Antibody Fv variants against the HMA domain of Arabidopsis HMA4

The starting design was an antibody Fv directed at the HMA domain of HMA4, a putative cadmium/zinc-transporting ATPase from Arabidopsis thaliana.

Target sequence: QKSYFDVLGICCTSEVPIIENILKSLDGVKEYSVIVPSRTVIVVHDSLLISPFQIAKALNEARLEAN

Starting design: VH: QVQLVQSGAEVKKPGASVKVSCKASGYNVTVYVMHWVRQAPGQGLEWMGQIIFYRGSTKYNEKFKGKATMTSDTSASTAYMELSSLRSDDTAVYYCARLGFSGGVSRWYWGQGTTVTVSS VL: DIVMTQSPSTLSASVGDRVTITCKASQSIELSFAWYQQKPGKAPKLLISDGSSLLSGVPSRFSGSGSGTEFTLTISSLQPDDFATYFCQQDQGSPLTFGQGTKLEIK

Here is the predicted structure of the unmutated complex.
């Protein structure tokens, strides 16, 4: 499954390592892309292991305002 | 086997301070938030604030600003909470807690609690 | 702040009874909701997360339902080990907030 997140907490490239470290720690996340200009995170994941709801929740735990 | 192990019980006099520790293991502490929650005797749970290890960035419940100071030591995988100018109504059990994601479920992990007793 | 209101505050019941505890959020929290059991002198034990997901090791007599603003914990056949205090929690955002608790007592 491919999911798109609006991550309003992205202000510059310094948030990219934070987002990537969160995403790589989540079981079921396979691939991800962080697009800084549009504040978009794209995640390829196994929906049986992790839902878009849980991915957004993980990003929001770090105060990244993901939706 | 996420584990949060807290420091032992403390008895303090009014006006003193106390520093509670929470040592984390079994996950990458660096990018995750540690929450602090208290429970006064016979009362419910009350969120005090949170800290992110990698930057030491904090957010406090307004009620506890000036009372609590949260810090972290990433190399020791340990979060700290210091309570200053203790009063008798600071007597409570203090918990650290962390939200994780495992097996398709959001899961809260809790430390065992640290009892702080403030008495004259 | 999101206020979590539990009902009832105290519930008297007998072994074998079916009991239901309700928690209401002051605004929609979607599925950002958990139920805990707490016994005296112990940390809260997580029973249910994400509104209705039963954690491994929790007996199947416990179930949760609801989404948005209203959530229910049900114990289908009460056992002696179930007499405790139960709390709800929202974790959609800071500050995290908890219900005031429901004390489940033996009748």
């Amino acid at each position: 499954q491919k999911s798109y997140f609006d991550v309003l907490g992205i202000c510059c490239t310094s948030e990219v390592p934070i987002i990537e470290n969160i995403l790589k720690s989540l079981d079921g996340v396979k691939e991800y892309s962080v697009i800084v200009p549009s504040r978009t995170v794209i995640v390829v994941h196994d929906s049986l292991l992790i839902s878009p709801f849980q991915i957004a929740k993980a990003l929001n735990e770090a105060r990244l305002e993901a939706n | 086997q996420v584990q949060l192990v807290q420091s032992g019980a403390e008895v303090k006099k009014p006006g003193a301070s106390v520093k509670v520790s929470c040592k984390a293991s079994g996950y990458n502490v660096t990018v995750y938030v540690m929450h602090w929650v208290r429970q006064a005797p016979g009362q419910g749970l009350e969120w005090m604030g949170q800290i992110i290890f990698y930057r030491g960035s904090t957010k406090y419940n307004e009620k506890f600003k000036g009372k609590a100071t949260m810090t972290s030591d990433t190399s020791a995988s340990t979060a700290y909470m210091e309570l200053s100018s203790l009063r008798s109504d600071d007597t409570a059990v203090y918990y650290c807690a962390r939200l994780g994601f495992s097996g398709g479920v959001s899961r809260w992990y809790w430390g065992q609690g640290t009892t702080v007793t403030v008495s004259s | 702040d999101i206020v979590m209101t539990q009902s009832p505050s105290t519930l008297s019941a007998s072994v074998g009874d079916r009991v239901t505890i309700t928690c209401k959020a002051s605004q929609s929290i979607e599925l950002s909701f958990a139920w805990y059991q707490q016994k005296p002198g112990k940390a809260p034990k997580l029973l249910i997360s994400d509104g209705s997901s039963l954690l491994s090791g929790v007996p199947s007599r416990f179930s949760g339902s609801g989404s948005g603003t209203e959530f229910t914990l049900t114990i289908s056949s009460l056992q002696p080990d179930d007499f405790a205090t139960y709390f709800c929690q929202q974790d959609q955002g800071s500050p995290l907030t908890f219900g005031q608790g429901t004390k489940l007592e033996i009748k």

Nothing was measured in a laboratory: the structures were predicted, and each effect was judged by a computed interface score. Numbering is sequential along each chain, and binder residues are marked VH or VL.

The Fv sat across two target helices. On one, VH Val31 lay against Asn21 and Ile22, VH Tyr32 hydrogen-bonded to Ser25, and VH Tyr54 met Ile18. On the other, VH Phe101 covered Gln54, Lys57 and Ala58 while also reaching loop residue Leu26. VH His35 hydrogen-bonded to target Glu61, and VL Asp50 and Asp91 formed salt bridges with target Lys57. Each variant was made from and compared with the template, the best design up to that point.

1. VH Thr58Ala changed a CDR-H2 residue whose backbone hydrogen-bonded to target Arg63. The variant ranked about level with the template and was not kept. The alanine had no stable target contact, and VH Tyr32 moved its hydrogen bonding from target Ser25 to the backbone of Asn21 and Ile22. The threonine appeared dispensable.

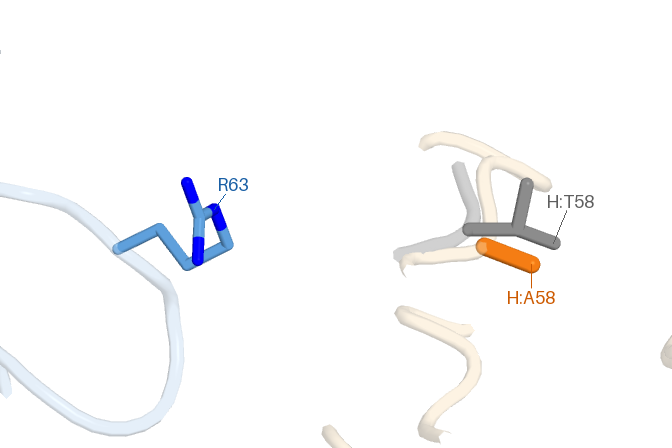
VH Thr58Ala beside target Arg63, with the old side chain in gray, the new one in orange and the target in blue. Only one of the repeated predictions is pictured each time, with dashes for its possible hydrogen bonds; some don't hold up in repeat predictions, and the text doesn't count them.

2. VH Val31Asn/VL Ser32Ile altered the valine lying on target Asn21 and Ile22 and a serine that grazed target Phe53 and Lys57. The pair was predicted to diminish binding greatly, and no reliable pose emerged. A polar amide may have suited Ile22 poorly, or the isoleucine may have crowded the other helix.

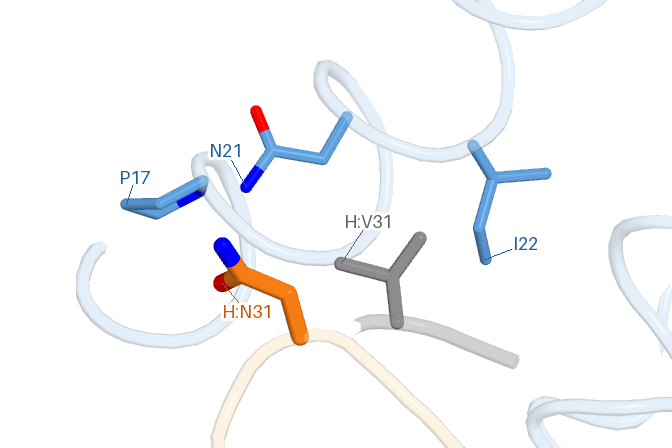
VH Val31Asn with target Pro17, Asn21 and Ile22.

3. VH Gly104Lys replaced a CDR-H3 glycine whose backbone hydrogen-bonded to target Gln54 and to the backbone of target Leu49. This variant ranked far lower and could not be placed on the target with confidence. Having no side chain, glycine probably allowed a close approach or a loop shape that lysine could not.

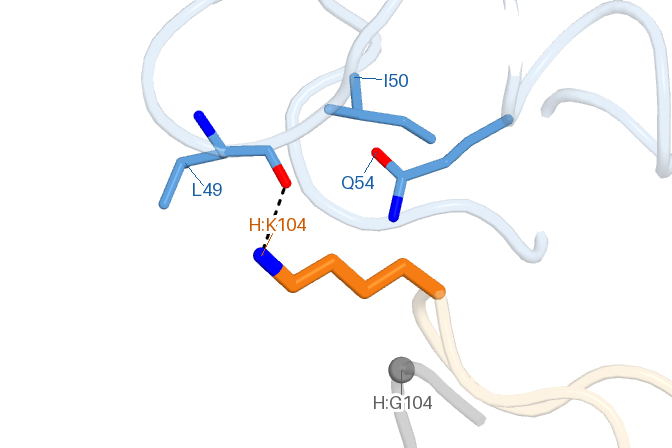
VH Gly104Lys near target Leu49, Ile50 and Gln54, with the old binder laid onto the new pose.

4. VH Val33Ala/Ile52Phe shrank a residue resting on target Glu61 and enlarged one resting on target Ala62. The result was superior by the score and became the template. The alanine still met Glu61, while the phenylalanine reached both Ala62 and Ile18. Bridging the helices with a nonpolar ring may have outweighed the loss of the salt bridge from VL Asp50 to target Lys57, although neither mutation was tested alone.

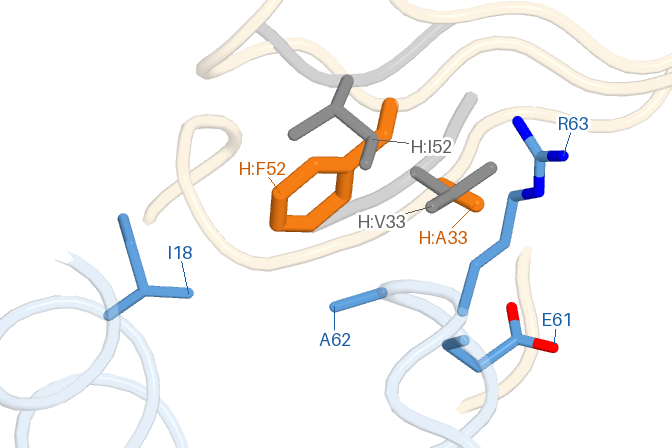
VH Val33Ala/Ile52Phe with target Ile18, Glu61, Ala62 and Arg63.

5. VH Tyr32His/VH Phe52Ile/VL Leu31Trp changed the hydrogen-bond partner of target Ser25, the ring on target Ile18 and Ala62, and a leucine on target Phe53. This variant was expected to be a weaker binder. The histidine only brushed Ser25, the tryptophan stayed on Phe53, and the isoleucine met Ala62 and Arg63 but not Ile18. Losing the ring between the helices was one plausible cause.

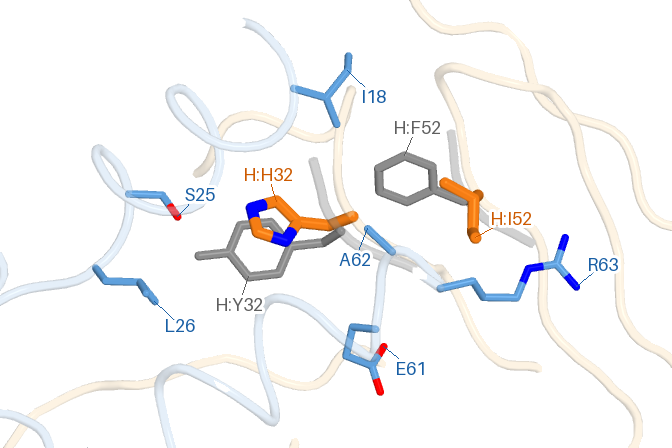
VH Tyr32His/Phe52Ile with target Ile18, Ser25, Leu26, Glu61, Ala62 and Arg63.

6. VH Arg55Tyr/VH Thr58Ala/VL Leu31Ile replaced an arginine salt-bridged to target Glu15, a threonine now just touching target Arg63, and the leucine on target Phe53. The variant ranked slightly higher, and all three mutations were carried forward. The tyrosine grazed Ile18, and the other two positions kept their contacts. VH Val31 gained target Ile18 and VH Phe52 gained target Glu61, so closer packing may have offset the lost charge pair.

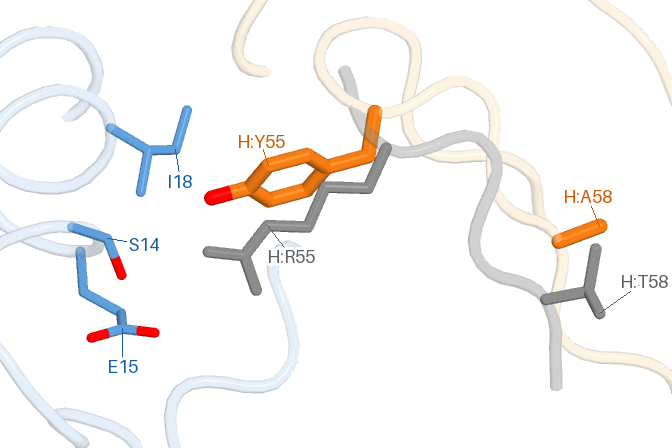
VH Arg55Tyr/Thr58Ala with target Ser14, Glu15 and Ile18.

7. VH Gln50Tyr/Ser102Gly changed a glutamine in marginal contact with target Glu61 and a serine with no lasting target contact. The variant was far inferior by the score and gave no trustworthy pose from which to read contacts. The tyrosine may have been too bulky near Glu61, or the glycine may have loosened CDR-H3.

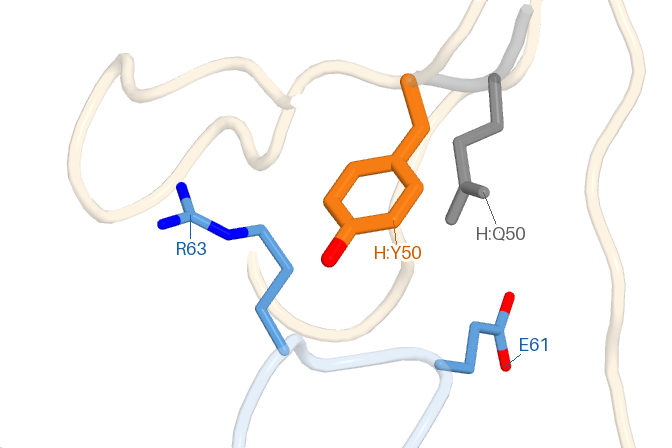
VH Gln50Tyr with target Glu61 and Arg63.

8. VH Gly103Phe put a ring at a CDR-H3 position that had no consistent contact with the target. It ranked lower than the template. The phenylalanine merely skimmed target Leu49, while VH Phe52 lost its packing on target Glu61, as did VH Lys59 on target Arg63. The added bulk seemed to disturb the fit elsewhere for little return.

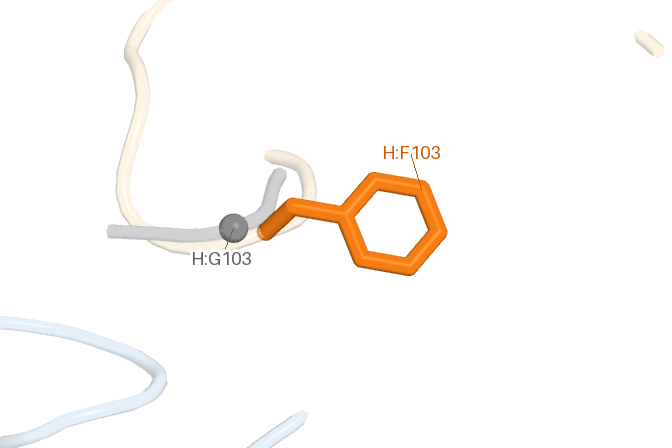
VH Gly103Phe, with no target residue near enough to be drawn.

9. VH Val31Gln/Gly104Tyr replaced the valine on target Ile18, Asn21 and Ile22 and the glycine bonded to target Leu49 and Gln54. A much weaker binder was expected, and its pose was uncertain. As in variants 2 and 3, a polar group at VH 31 or a side chain at VH 104 could have been responsible.

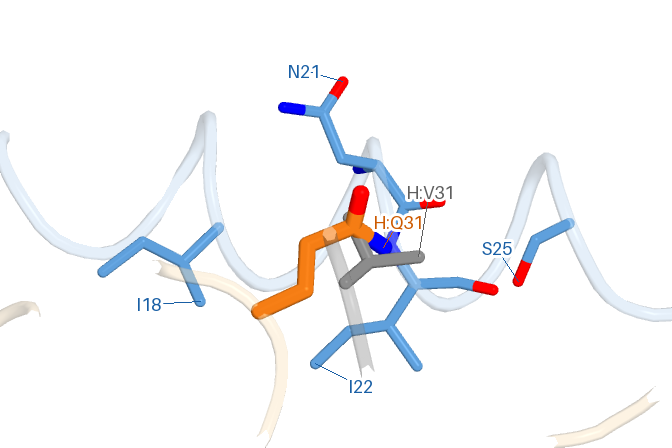
VH Val31Gln with target Ile18, Asn21, Ile22 and Ser25.

10. VH Val31Met/Phe52Trp/Phe101Trp enlarged that same valine, the ring on target Ile18, Glu61 and Ala62, and the ring on target Leu26, Gln54, Lys57 and Ala58. The variant ranked far lower. In a shifted pose, the methionine kept only Asn21, VH Trp52 left Ile18, and VH Trp101 traded Gln54 for Glu61. New hydrogen bonds formed to the Glu61 backbone, but VH Gly104 lost its bond to Gln54. Together the larger residues probably overfilled the site.

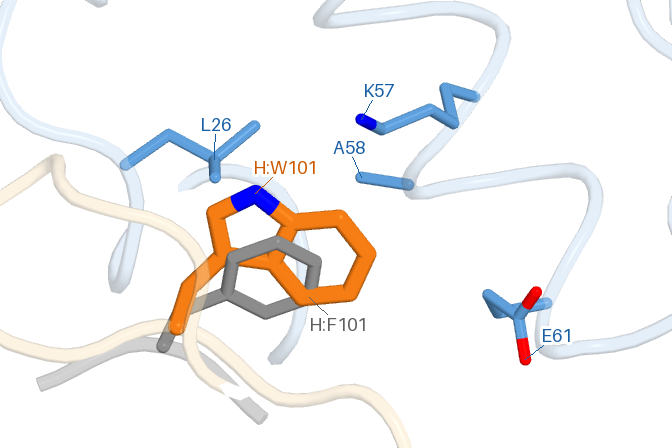
VH Phe101Trp near target Leu26, Lys57, Ala58 and Glu61, with the old binder laid onto the new pose.

11. VH Phe52Ser/Val105His changed the ring on target Ile18, Glu61 and Ala62 and a valine lightly touching target Gln54. The mutations were predicted to diminish binding sharply. The histidine touched Gln54 just as lightly, whereas the serine gave up the ring's packing and only grazed target Arg63. That lost nonpolar surface was the likelier cause.

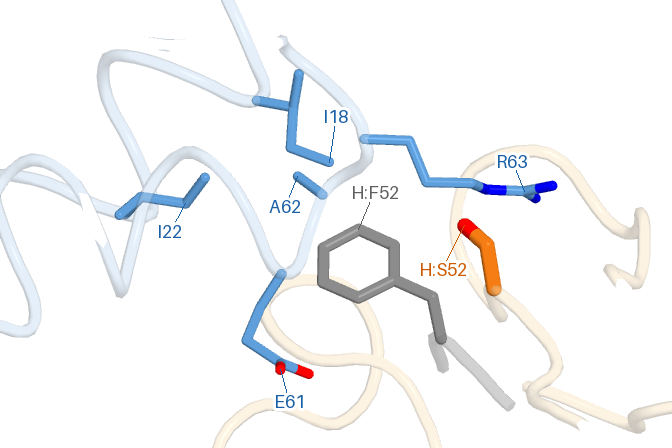
VH Phe52Ser with target Ile18, Ile22, Glu61, Ala62 and Arg63.

12. VH Tyr55Arg/Phe101Tyr/Ser106Thr altered the tyrosine brushing target Ile18, the ring lying between target Leu26 and Ala58, and a serine at the edge of target Phe53, Gln54 and Lys57. The variant was inferior by the score. The arginine regained the salt bridge to target Glu15, the new tyrosine bonded to the backbone of Gln54 and Ala58, and the threonine bonded to Gln54. However, VL Asp50 lost its own bond to Gln54, and the packing gained in variant 6 disappeared. The new polar contacts may not have repaid these losses and the cost of shedding water.

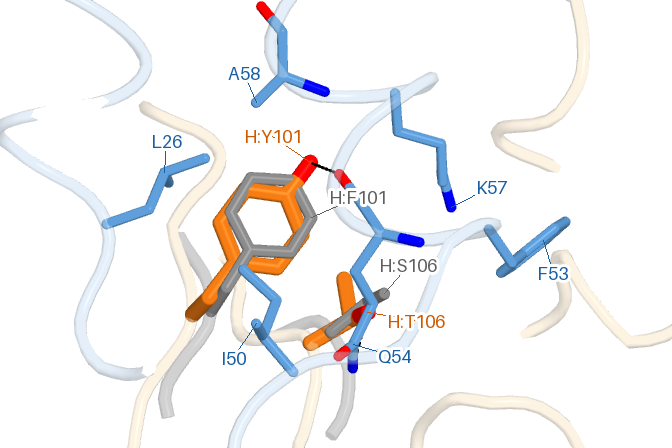
VH Phe101Tyr/Ser106Thr with target Leu26, Ile50, Phe53, Gln54, Lys57 and Ala58.

13. VH Gly100Asn/VL Ile31Leu replaced a glycine without a stable target contact and the isoleucine on target Phe53. This pair ranked far lower. The leucine stayed on Phe53 and the asparagine found no steady partner, but the pose moved and VH His35 lost its bond to target Glu61. Since leucine had served in earlier templates, a reshaping of CDR-H3 by the asparagine seemed the more probable reason.

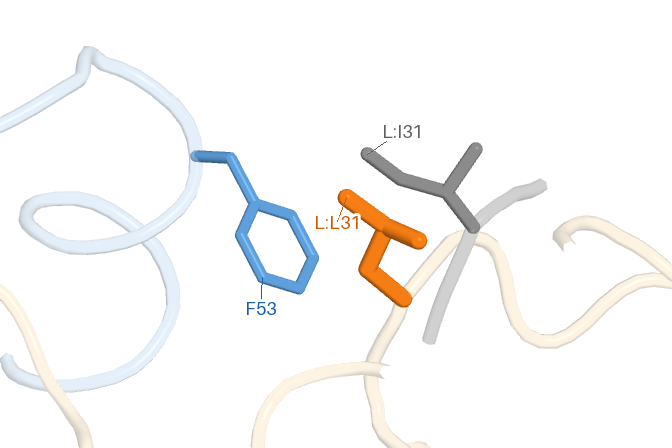
VL Ile31Leu with target Phe53.

14. VH Tyr32His exchanged the CDR-H1 tyrosine that hydrogen-bonded to target Ser25. The mutation was predicted to boost binding and was kept. The smaller ring made only glancing contact with Ser25, so the contacts did not explain the gain. The same mutation had been part of variant 5, a reminder that a group's result need not apply to each member.

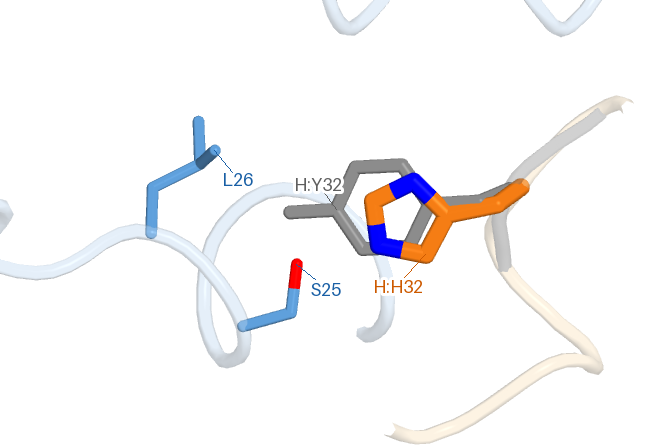
VH Tyr32His with target Ser25 and Leu26.

Variant 14 was the best overall, carrying VH Tyr32His/Val33Ala/Ile52Phe/Arg55Tyr/Thr58Ala and VL Leu31Ile. It ranked far higher than the starting design, and its interface was predicted with moderate confidence.

Final design: VH: QVQLVQSGAEVKKPGASVKVSCKASGYNVTVHAMHWVRQAPGQGLEWMGQIFFYYGSAKYNEKFKGKATMTSDTSASTAYMELSSLRSDDTAVYYCARLGFSGGVSRWYWGQGTTVTVSS VL: DIVMTQSPSTLSASVGDRVTITCKASQSIEISFAWYQQKPGKAPKLLISDGSSLLSGVPSRFSGSGSGTEFTLTISSLQPDDFATYFCQQDQGSPLTFGQGTKLEIK

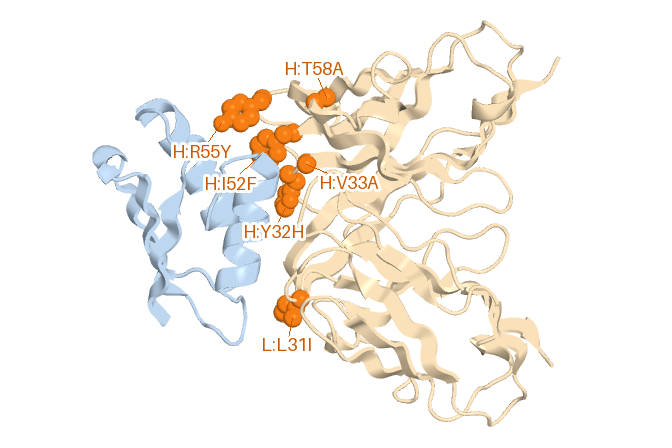
The final complex, with the target in pale blue, the binder in pale orange and the side chains that differ from the start as orange spheres.

For this target, the predictions favored closely fitted nonpolar side chains: VH Val31 on target Asn21 and Ile22, VH Phe52 spanning target Ile18 and Ala62, VH Phe101 between target Leu26 and Ala58, and an aliphatic residue at VL 31 on target Phe53. The preferred design also kept polar links from VH His35 and Gln50 to target Glu61, from VL Asp50 to target Gln54, and from VL Asp91 to target Lys57. Histidine was favored over tyrosine at VH 32, and glycine at VH 104, where the backbone paired with target Leu49.

The predictions argued against adding side chains at VH 103 and 104, and probably at VH 100. On the evidence of combined mutations only, they also disfavored polar residues at VH 31 or 52, a bulky ring at VH 50, and rings larger than phenylalanine at VH 52 or 101, even when these brought extra hydrogen bonds.